# Mutating a minibinder against an archaeal pyridoxamine 5'-phosphate oxidase domain protein

The target is a pyridoxamine 5'-phosphate oxidase N-terminal domain-containing protein from Archaea.

Target sequence: MEVEMSEEIKQMLDENIVYLATSTTEGKPNVVPVGLAHAISDEEVLIVDVLFKKTRRNLEENPQVAISFTDVKRLESYQLKGKAKIFKNGEIFEKAFDIMRKKAEKRKESLGEIENPEISERARRISEMHKRLRPKAAVLITIEEIYSHIPKGVERR

Starting minibinder: SRDDEKGEIAAQMIFIGIDKMAQLFLSGKLTKEFLESFKSYTQSVKKFLDPDFYKDLIKLIDDLM

In silico complex, binder last:
């Protein structure tokens, strides 16, 4: 069954903390928050493996995953289920790295325009820490199921 | 000896905290109190980080502190 993420879901993936659920083949679950999740199509979400450990071992063993996020401002929550593939190089990996790089560059430009020297220095140090944390892999999730809680009387696609 | 699950959650929270500090800074809401809380948190969970696997992260949080 094919599903399509709405533009609102894609925006919420960018704006909110996303939790990634993985498991062993025996079904022992693991859940972590992730630093980057981005829709690259109506049915595909890219996640970067920067600091995964147990999550990475589970992904190598079992491709079945779920991601969840909640947008408190909209009072909406979602669970997206699908299958993951790991890319350590190639076009998908480079796309994930490019997305991460562009996000970091935008933050650096914004930080450079702030006039408070003490806060600007701390923000610059924060930006440098992000640059040192490079992805080891891209995780491409093909979404198969979307579950949502949407305010009464409205359903999104 | 190390708890992979505690270490991985700690690493993800540190990474997200760094991103949150950047967002608070851009919105003008970053406080010294938040920065000190982040420093305290990273110090308290550092022991759960596998020192070989997370060596680059450990160096980064040491440089921050």

All structures and effects here are computational: a structure prediction, rather than an experiment, decides each outcome.

## Helix 3 beside target Arg132

Q: Could you tell me whether the binder mutation Leu60Phe improves the predicted affinity of the starting design?

A: No, predicted affinity is steady. In helix 3, leucine rests against target Met129, Arg132 and Leu133, whereas phenylalanine meets Ile126 and Met129. One patch of hydrophobic contact seems to substitute for another. The starting sequence remains the working design, on which the next step builds.

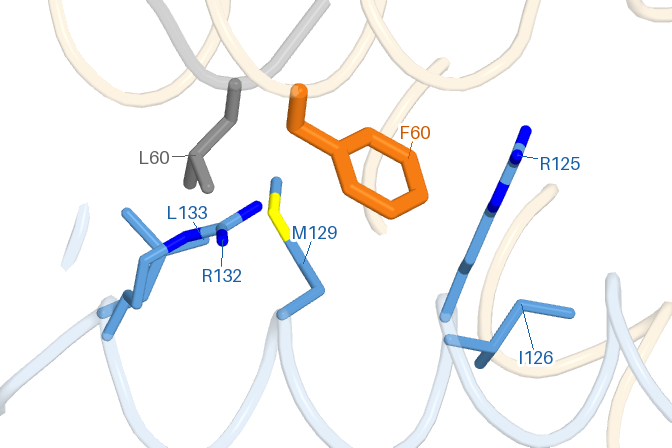
Binder Leu60Phe, with the old side chain in gray, the new one in orange, and target Arg125, Ile126, Met129, Arg132 and Leu133 in blue. Here and below, any dashes link polar atoms that lie close in one sampled model; the discussion ignores those that don't recur across predictions.

Q: Does Asp63Glu leave predicted binding better or worse than in the working design?

A: Neither; predicted binding looks about equal. Both acids form a salt bridge with target Arg132, and glutamate adds a backbone hydrogen bond with target Arg125. The charge pairing apparently works at either length, and the mutation is not kept.

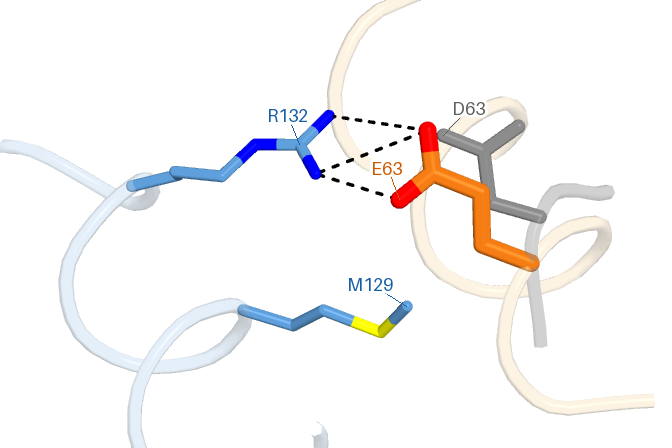
Binder Asp63Glu beside target Met129 and Arg132.

## The start of helix 1 and target Lys53

Q: Is Glu8Asp likely to harm binding?

A: No, it is predicted to be neutral. Aspartate keeps the hydrogen bonds to target Thr55 and to the backbone of Lys53, Lys54 and Thr55. It gives up the bond to target Asn30 and some packing, and binder Ile18 leaves target Ile126. The preserved bonds may be the ones that matter most. Glu8 stays.

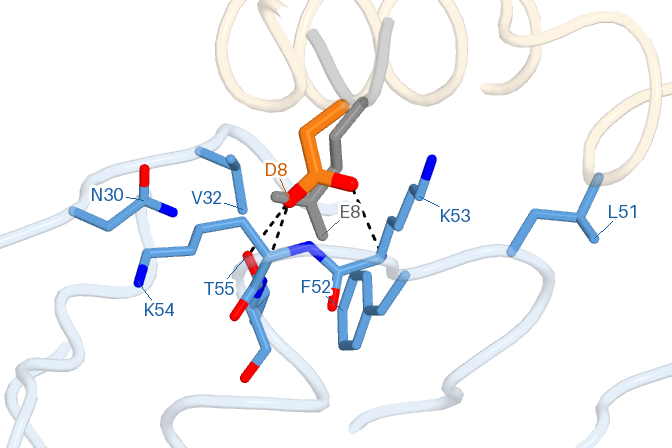
Binder Glu8Asp among target Asn30, Val32 and the stretch from Leu51 to Thr55.

Q: Frankly, is Asp4Glu bad news for binding?

A: No, good news: predicted binding rises sharply. Aspartate forms salt bridges with target Lys53 and Arg57; glutamate keeps the Arg57 bridge and still lies against Lys53. The binder also shifts on the target. Its Gln12 gains a hydrogen bond to the backbone of target Gly35, its Phe15 reaches target Leu36, and its Phe25 meets target Arg122, while binder Glu8 and Ile18 lose some contact.

The contacts at position 4 alone do not explain the gain; the longer side chain may let the whole binder settle more favorably. Asp4Glu enters the working design.

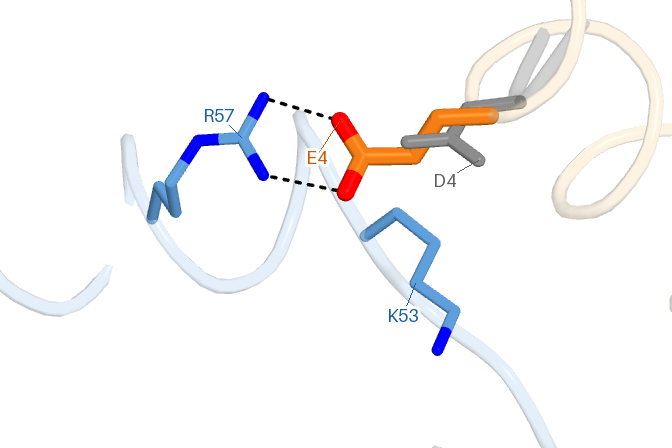
Binder Asp4Glu with target Lys53 and Arg57.

## Along helix 1

Q: Would you tell me whether Phe25Ala improves predicted affinity?

A: No, predicted affinity holds steady. The ring lies against target Ile119, Arg122, Ala123 and Ile126, while alanine only grazes the isoleucines. New contacts may compensate: binder Leu26 reaches target Ala123, and binder Leu64 gains a backbone hydrogen bond with target Arg122. A well-packed residue can thus be dispensable, though Phe25 is retained.

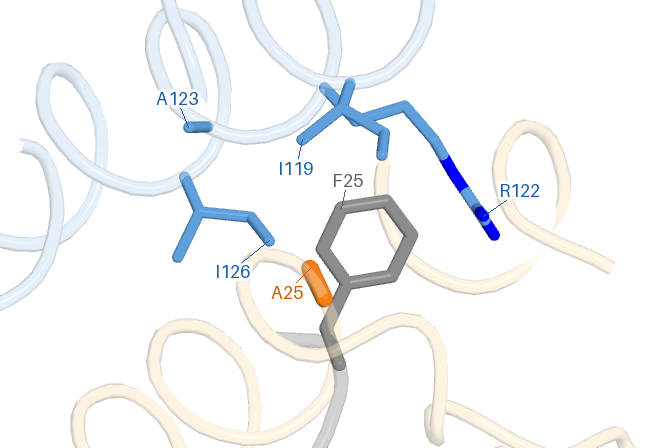
Binder Phe25Ala facing target Ile119, Arg122, Ala123 and Ile126.

Q: With Asp19Pro, is the binder expected to hold the target better or worse?

A: Worse, according to the prediction. Proline still touches target His130 but cannot replace aspartate's salt bridge to target Arg107, and other contacts along helix 1 rearrange. Proline also lacks the backbone NH that a helix uses for hydrogen bonding, so lost charge and helix strain could both contribute. Asp19 stays.

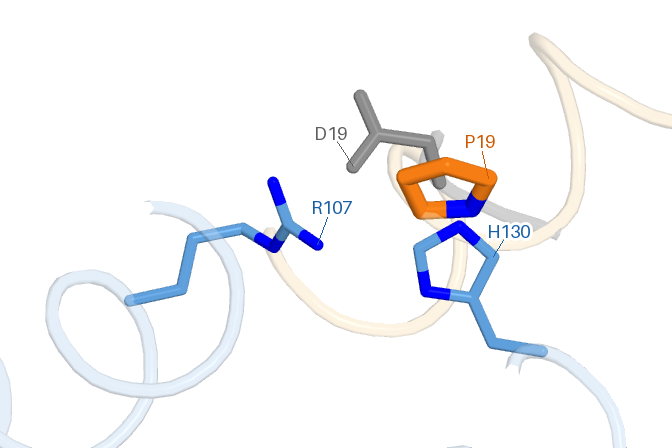
Binder Asp19Pro near target Arg107 and His130.

Q: Should we expect Phe15Asn to be harmful to binding?

A: No, it is predicted to be beneficial. Phenylalanine touches target Gly35, Leu36, Val50, Met100, His130 and Leu133. Asparagine keeps the Leu133 contact and forms a hydrogen bond with His130. Meanwhile, binder Glu8 regains its bond to target Asn30, and binder Gln12 moves its hydrogen bond from the backbone of target Gly35 to that of Val50.

A small polar residue may suit the histidine while leaving its own neighbors room to settle. Phe15Asn joins Asp4Glu in the working design.

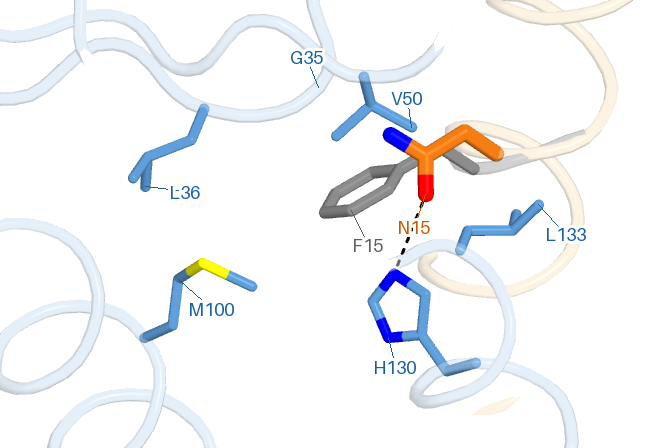
Binder Phe15Asn amid target Gly35, Leu36, Val50, Met100, His130 and Leu133.

Q: In plain terms, does Ala11Ile spell trouble for binding?

A: No, the prediction is neutral. Alanine and isoleucine both rest on target Leu51, so the extra carbons find no new partner. Binder Glu8 loses its bond to target Asn30 without evident cost. Ala11 stays.

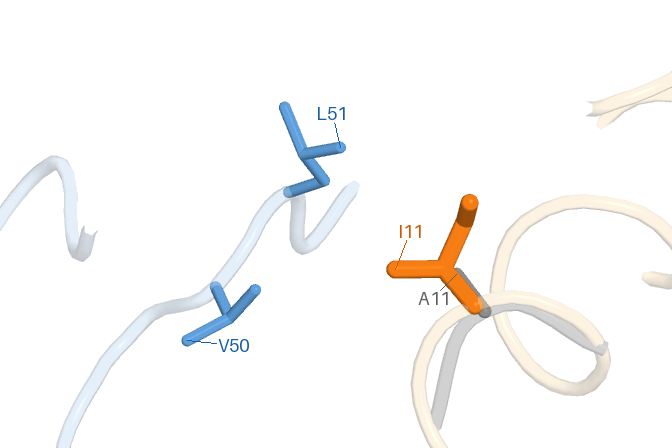
Binder Ala11Ile next to target Val50 and Leu51.

Q: Could you say whether Gly17Met raises the computed affinity?

A: No, computed affinity is about the same. Neither residue makes lasting contact with the target. Methionine generally favors a helix more than glycine does, but any such benefit does not show here, and the mutation is set aside.

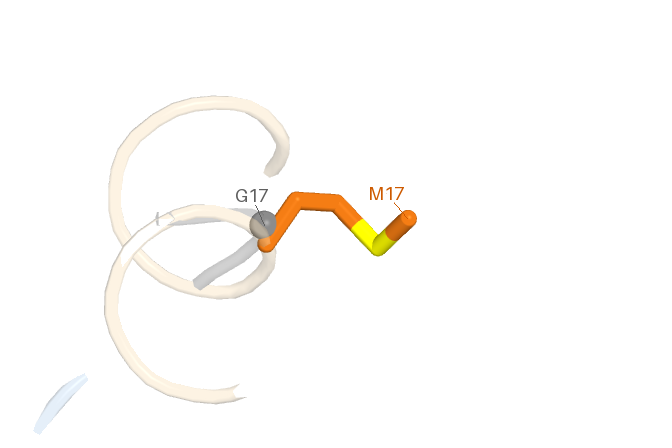
Binder Gly17Met, with no target residue near enough to be drawn.

Q: Does Asn15Val make modelled binding better or worse than in the working design?

A: Modelled binding is worse. Valine touches target Val50 and Leu133, but its side chain cannot hydrogen-bond to His130, and binder Asp19 also loses contact with that histidine. Asparagine has now outperformed both a large and a small hydrophobic residue, suggesting that polarity matters here beyond size. Asn15 stays.

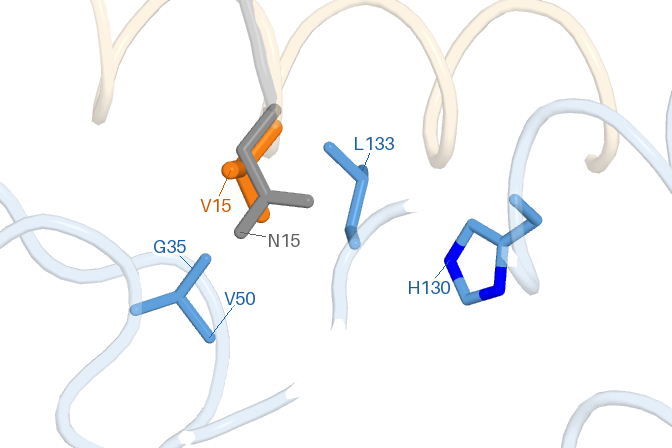
Binder Asn15Val with target Gly35, Val50, His130 and Leu133.

## Across the face formed by helices 1 and 3

Q: Is Asp63Asn likely to damage binding?

A: No, its predicted effect is neutral. In the working design, Asp63 now forms a salt bridge with target Arg125 and a backbone hydrogen bond with target Arg122. Asparagine keeps only the latter, while binder Asp56 gains contact with target Met129. The bridge seems to add little, as is common where water competes for charged groups. Asp63 is retained.

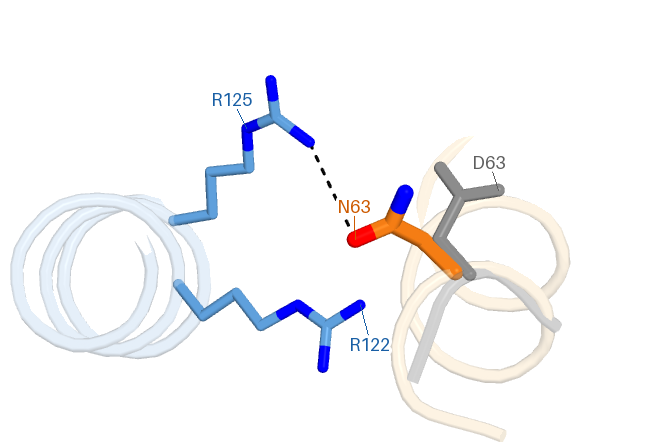
Binder Asp63Asn beside target Arg122 and Arg125.

Q: Honestly, is Ala11Met bad news for binding?

A: No, the predicted news is neutral. Even the long, flexible methionine finds only target Leu51, just as alanine and isoleucine do. This position appears to accept hydrophobic bulk without rewarding it, and alanine remains.

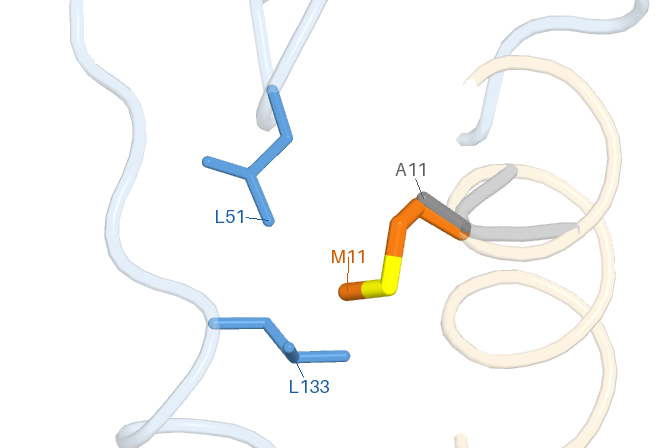
Binder Ala11Met near target Leu51 and Leu133.

Q: May I ask whether Ile16Lys improves predicted affinity?

A: No, predicted affinity drops steeply. Isoleucine sits against target Pro33 and Val34; lysine leaves both and touches target Ile17 instead. Binder Asp56 also loses its packing against target Arg132. The likely cost is uncovering a nonpolar patch and bringing in a charge with no partner. Ile16 stays.

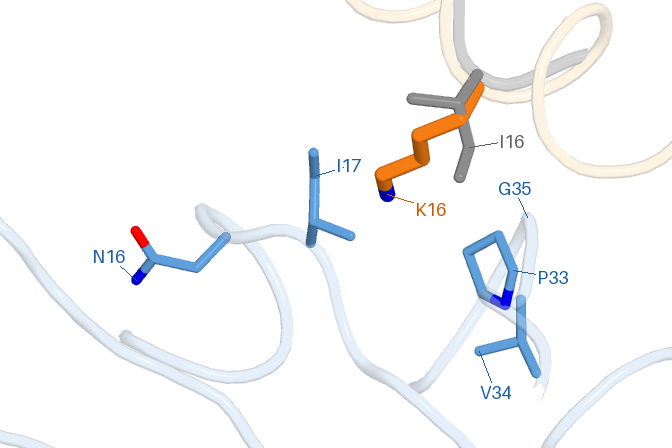
Binder Ile16Lys with target Asn16, Ile17, Pro33, Val34 and Gly35.

Q: Does Leu57Trp leave the binder with better or worse predicted binding?

A: Predicted binding is far worse. Both side chains touch target Met129, and binder Asp56 gains contact with it too, so the contacts do not explain the loss. The bulky indole might disturb the seating of helix 3. Leu57 stays.

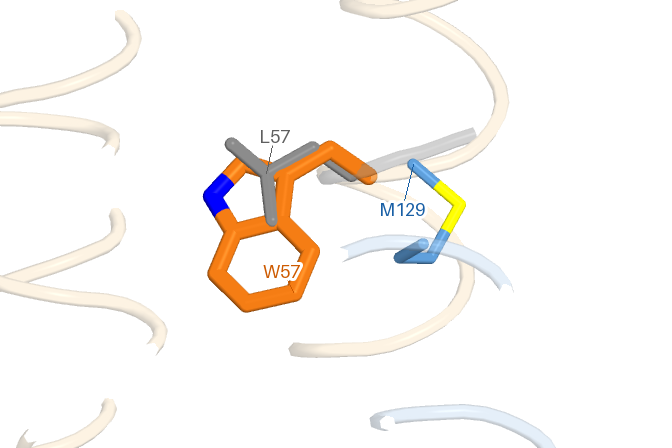
Binder Leu57Trp beside target Met129.

Q: Is Leu26Tyr likely to be harmful to binding?

A: No, it is expected to be neutral. Tyrosine keeps leucine's contacts with target Arg107 and Leu111 and adds Lys108 and Ala123. Elsewhere, binder Asn15 loses its hydrogen bond to target His130. The gain and loss may cancel, or that bond may be only part of asparagine's value. The working design keeps Leu26.

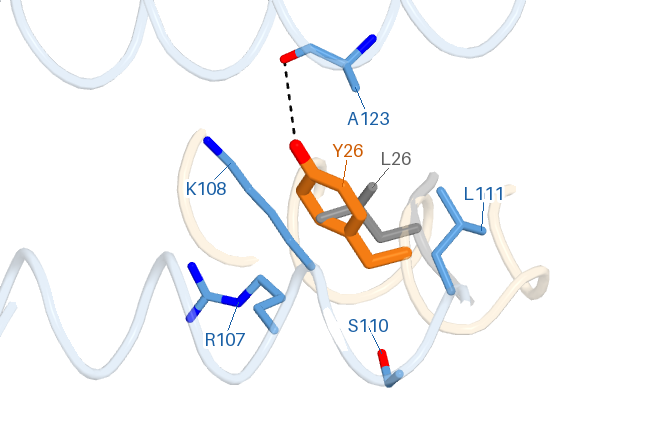
Binder Leu26Tyr among target Arg107, Lys108, Ser110, Leu111 and Ala123.

Q: Put bluntly, is Gln12Asn bad news for binding?

A: Yes, predicted binding suffers badly. Glutamine lies against target Pro33 and Phe52 and hydrogen-bonds to the backbone of Val50; asparagine retains only Pro33. Binder Glu8 also loses its bond to target Asn30, and new packing by binder Met13 and Ile16 does not make up the difference. With the same amide on a chain one carbon shorter, reach is the probable problem. Gln12 stays.

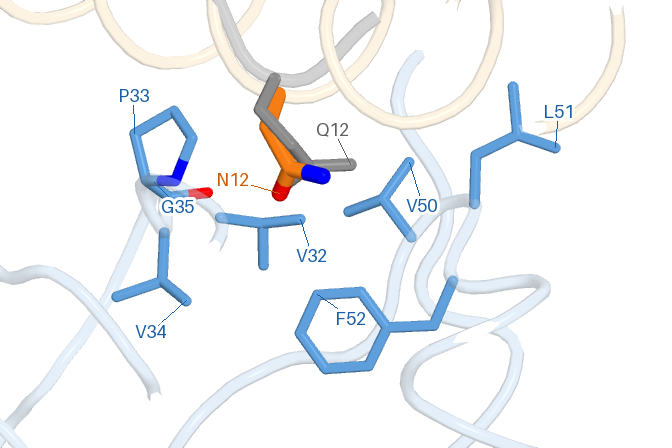
Binder Gln12Asn with target Val32 to Gly35 and Val50 to Phe52.

## The patches around target Ile126 and Pro33

Q: Could you tell me whether Leu60Glu strengthens the modelled affinity?

A: No, modelled affinity falls sharply. Leucine now rests on target Arg125, Ile126 and Met129. Glutamate gains a salt bridge with Arg125 but loses Ile126, and binder Asp63 stops packing against that arginine. Since phenylalanine is tolerated in the first step, albeit in the earlier pose, this site seems to need a hydrophobic side chain more than a charge pair. Leu60 stays.

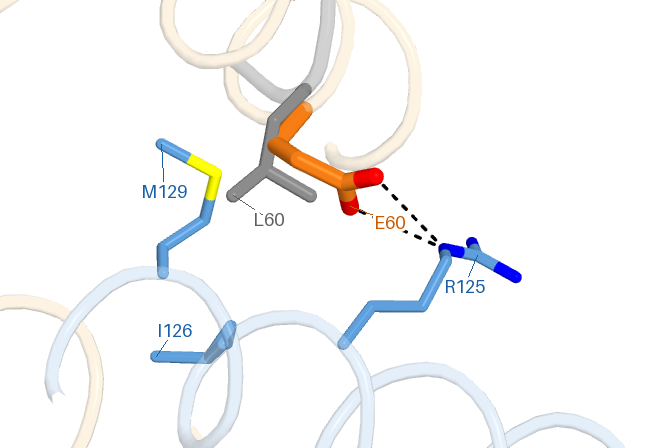
Binder Leu60Glu facing target Arg125, Ile126 and Met129.

Q: Is binding predicted to be better or worse after Leu64Asp?

A: The prediction is much worse. Leucine's packing against target Arg122 and Ile126 gives way to a salt bridge with Arg122, and binder Asp63 loses its backbone hydrogen bond with that residue. As in the previous step, a new charge pair apparently cannot repay the loss of nonpolar contact with Ile126. Leu64 stays.

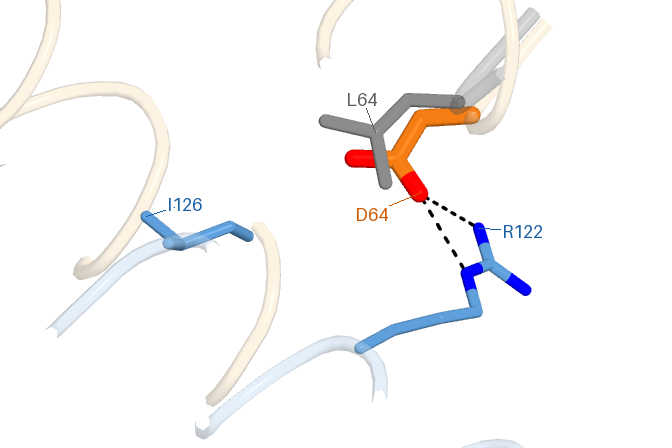
Binder Leu64Asp beside target Arg122 and Ile126.

Q: Is Ile16His likely to hurt binding?

A: Yes, it is predicted to be very harmful. Histidine keeps contact with target Pro33 and adds Ile17, but trades isoleucine's packing against target Val34 for a hydrogen bond to its backbone. Lysine loses that packing too, which suggests that a hydrophobic fit against Val34 is what this position supplies. Ile16 stays.

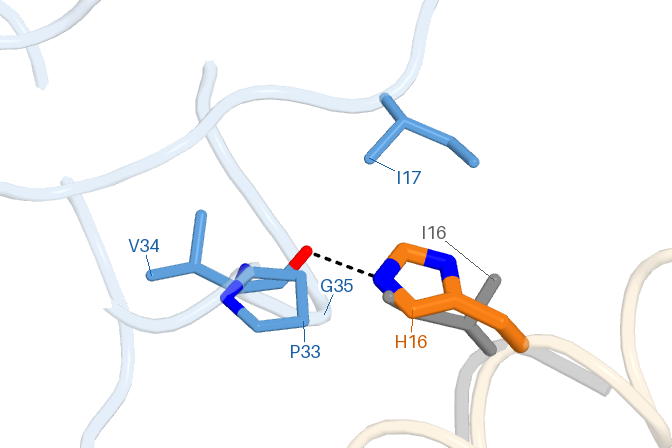
Binder Ile16His with target Ile17, Pro33, Val34 and Gly35.

## The whole interface

The best design carries Asp4Glu+Phe15Asn. It is predicted to bind far better than the starting design, and its interface is modelled with confidence.

Final sequence: SRDEEKGEIAAQMINIGIDKMAQLFLSGKLTKEFLESFKSYTQSVKKFLDPDFYKDLIKLIDDLM

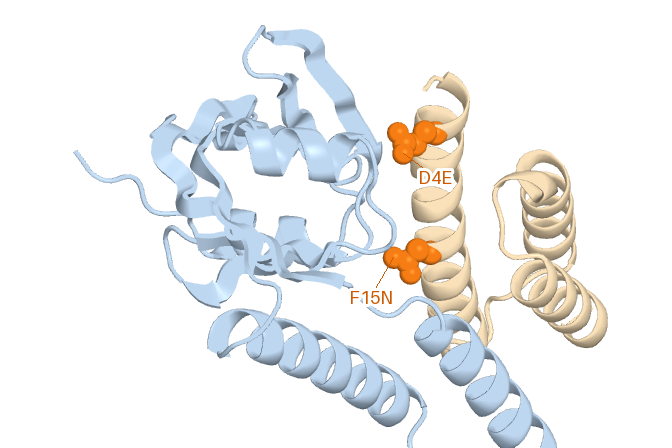
The final complex, with the target in pale blue, the binder in pale orange, and the side chains of Asp4Glu+Phe15Asn as orange spheres.

On binder helix 1, the predictions favor polar side chains of particular lengths. Glutamate is preferred to aspartate at position 4, beside target Lys53 and Arg57, and glutamine to asparagine at position 12, where it reaches the backbone of target Val50. At position 15, beside target His130, asparagine does better than phenylalanine or valine. Either acid serves at position 8, against the target backbone from Lys53 to Thr55, and aspartate at position 19, paired with target Arg107, is preferred to proline.

The predictions also favor keeping hydrophobic contact: binder Ile16 on target Pro33 and Val34, and binder Leu57, Leu60 and Leu64 along the target helix bearing Ile126 and Met129. Binder positions 11, 17, 25, 26 and 63 tolerate the substitutions tried, without gain.

The changes to avoid, by these predictions, are lysine or histidine at binder position 16, a shorter amide at 12, a hydrophobic residue at 15, proline at 19, tryptophan at 57, and acids at 60 or 64, even where a target arginine offers a salt bridge.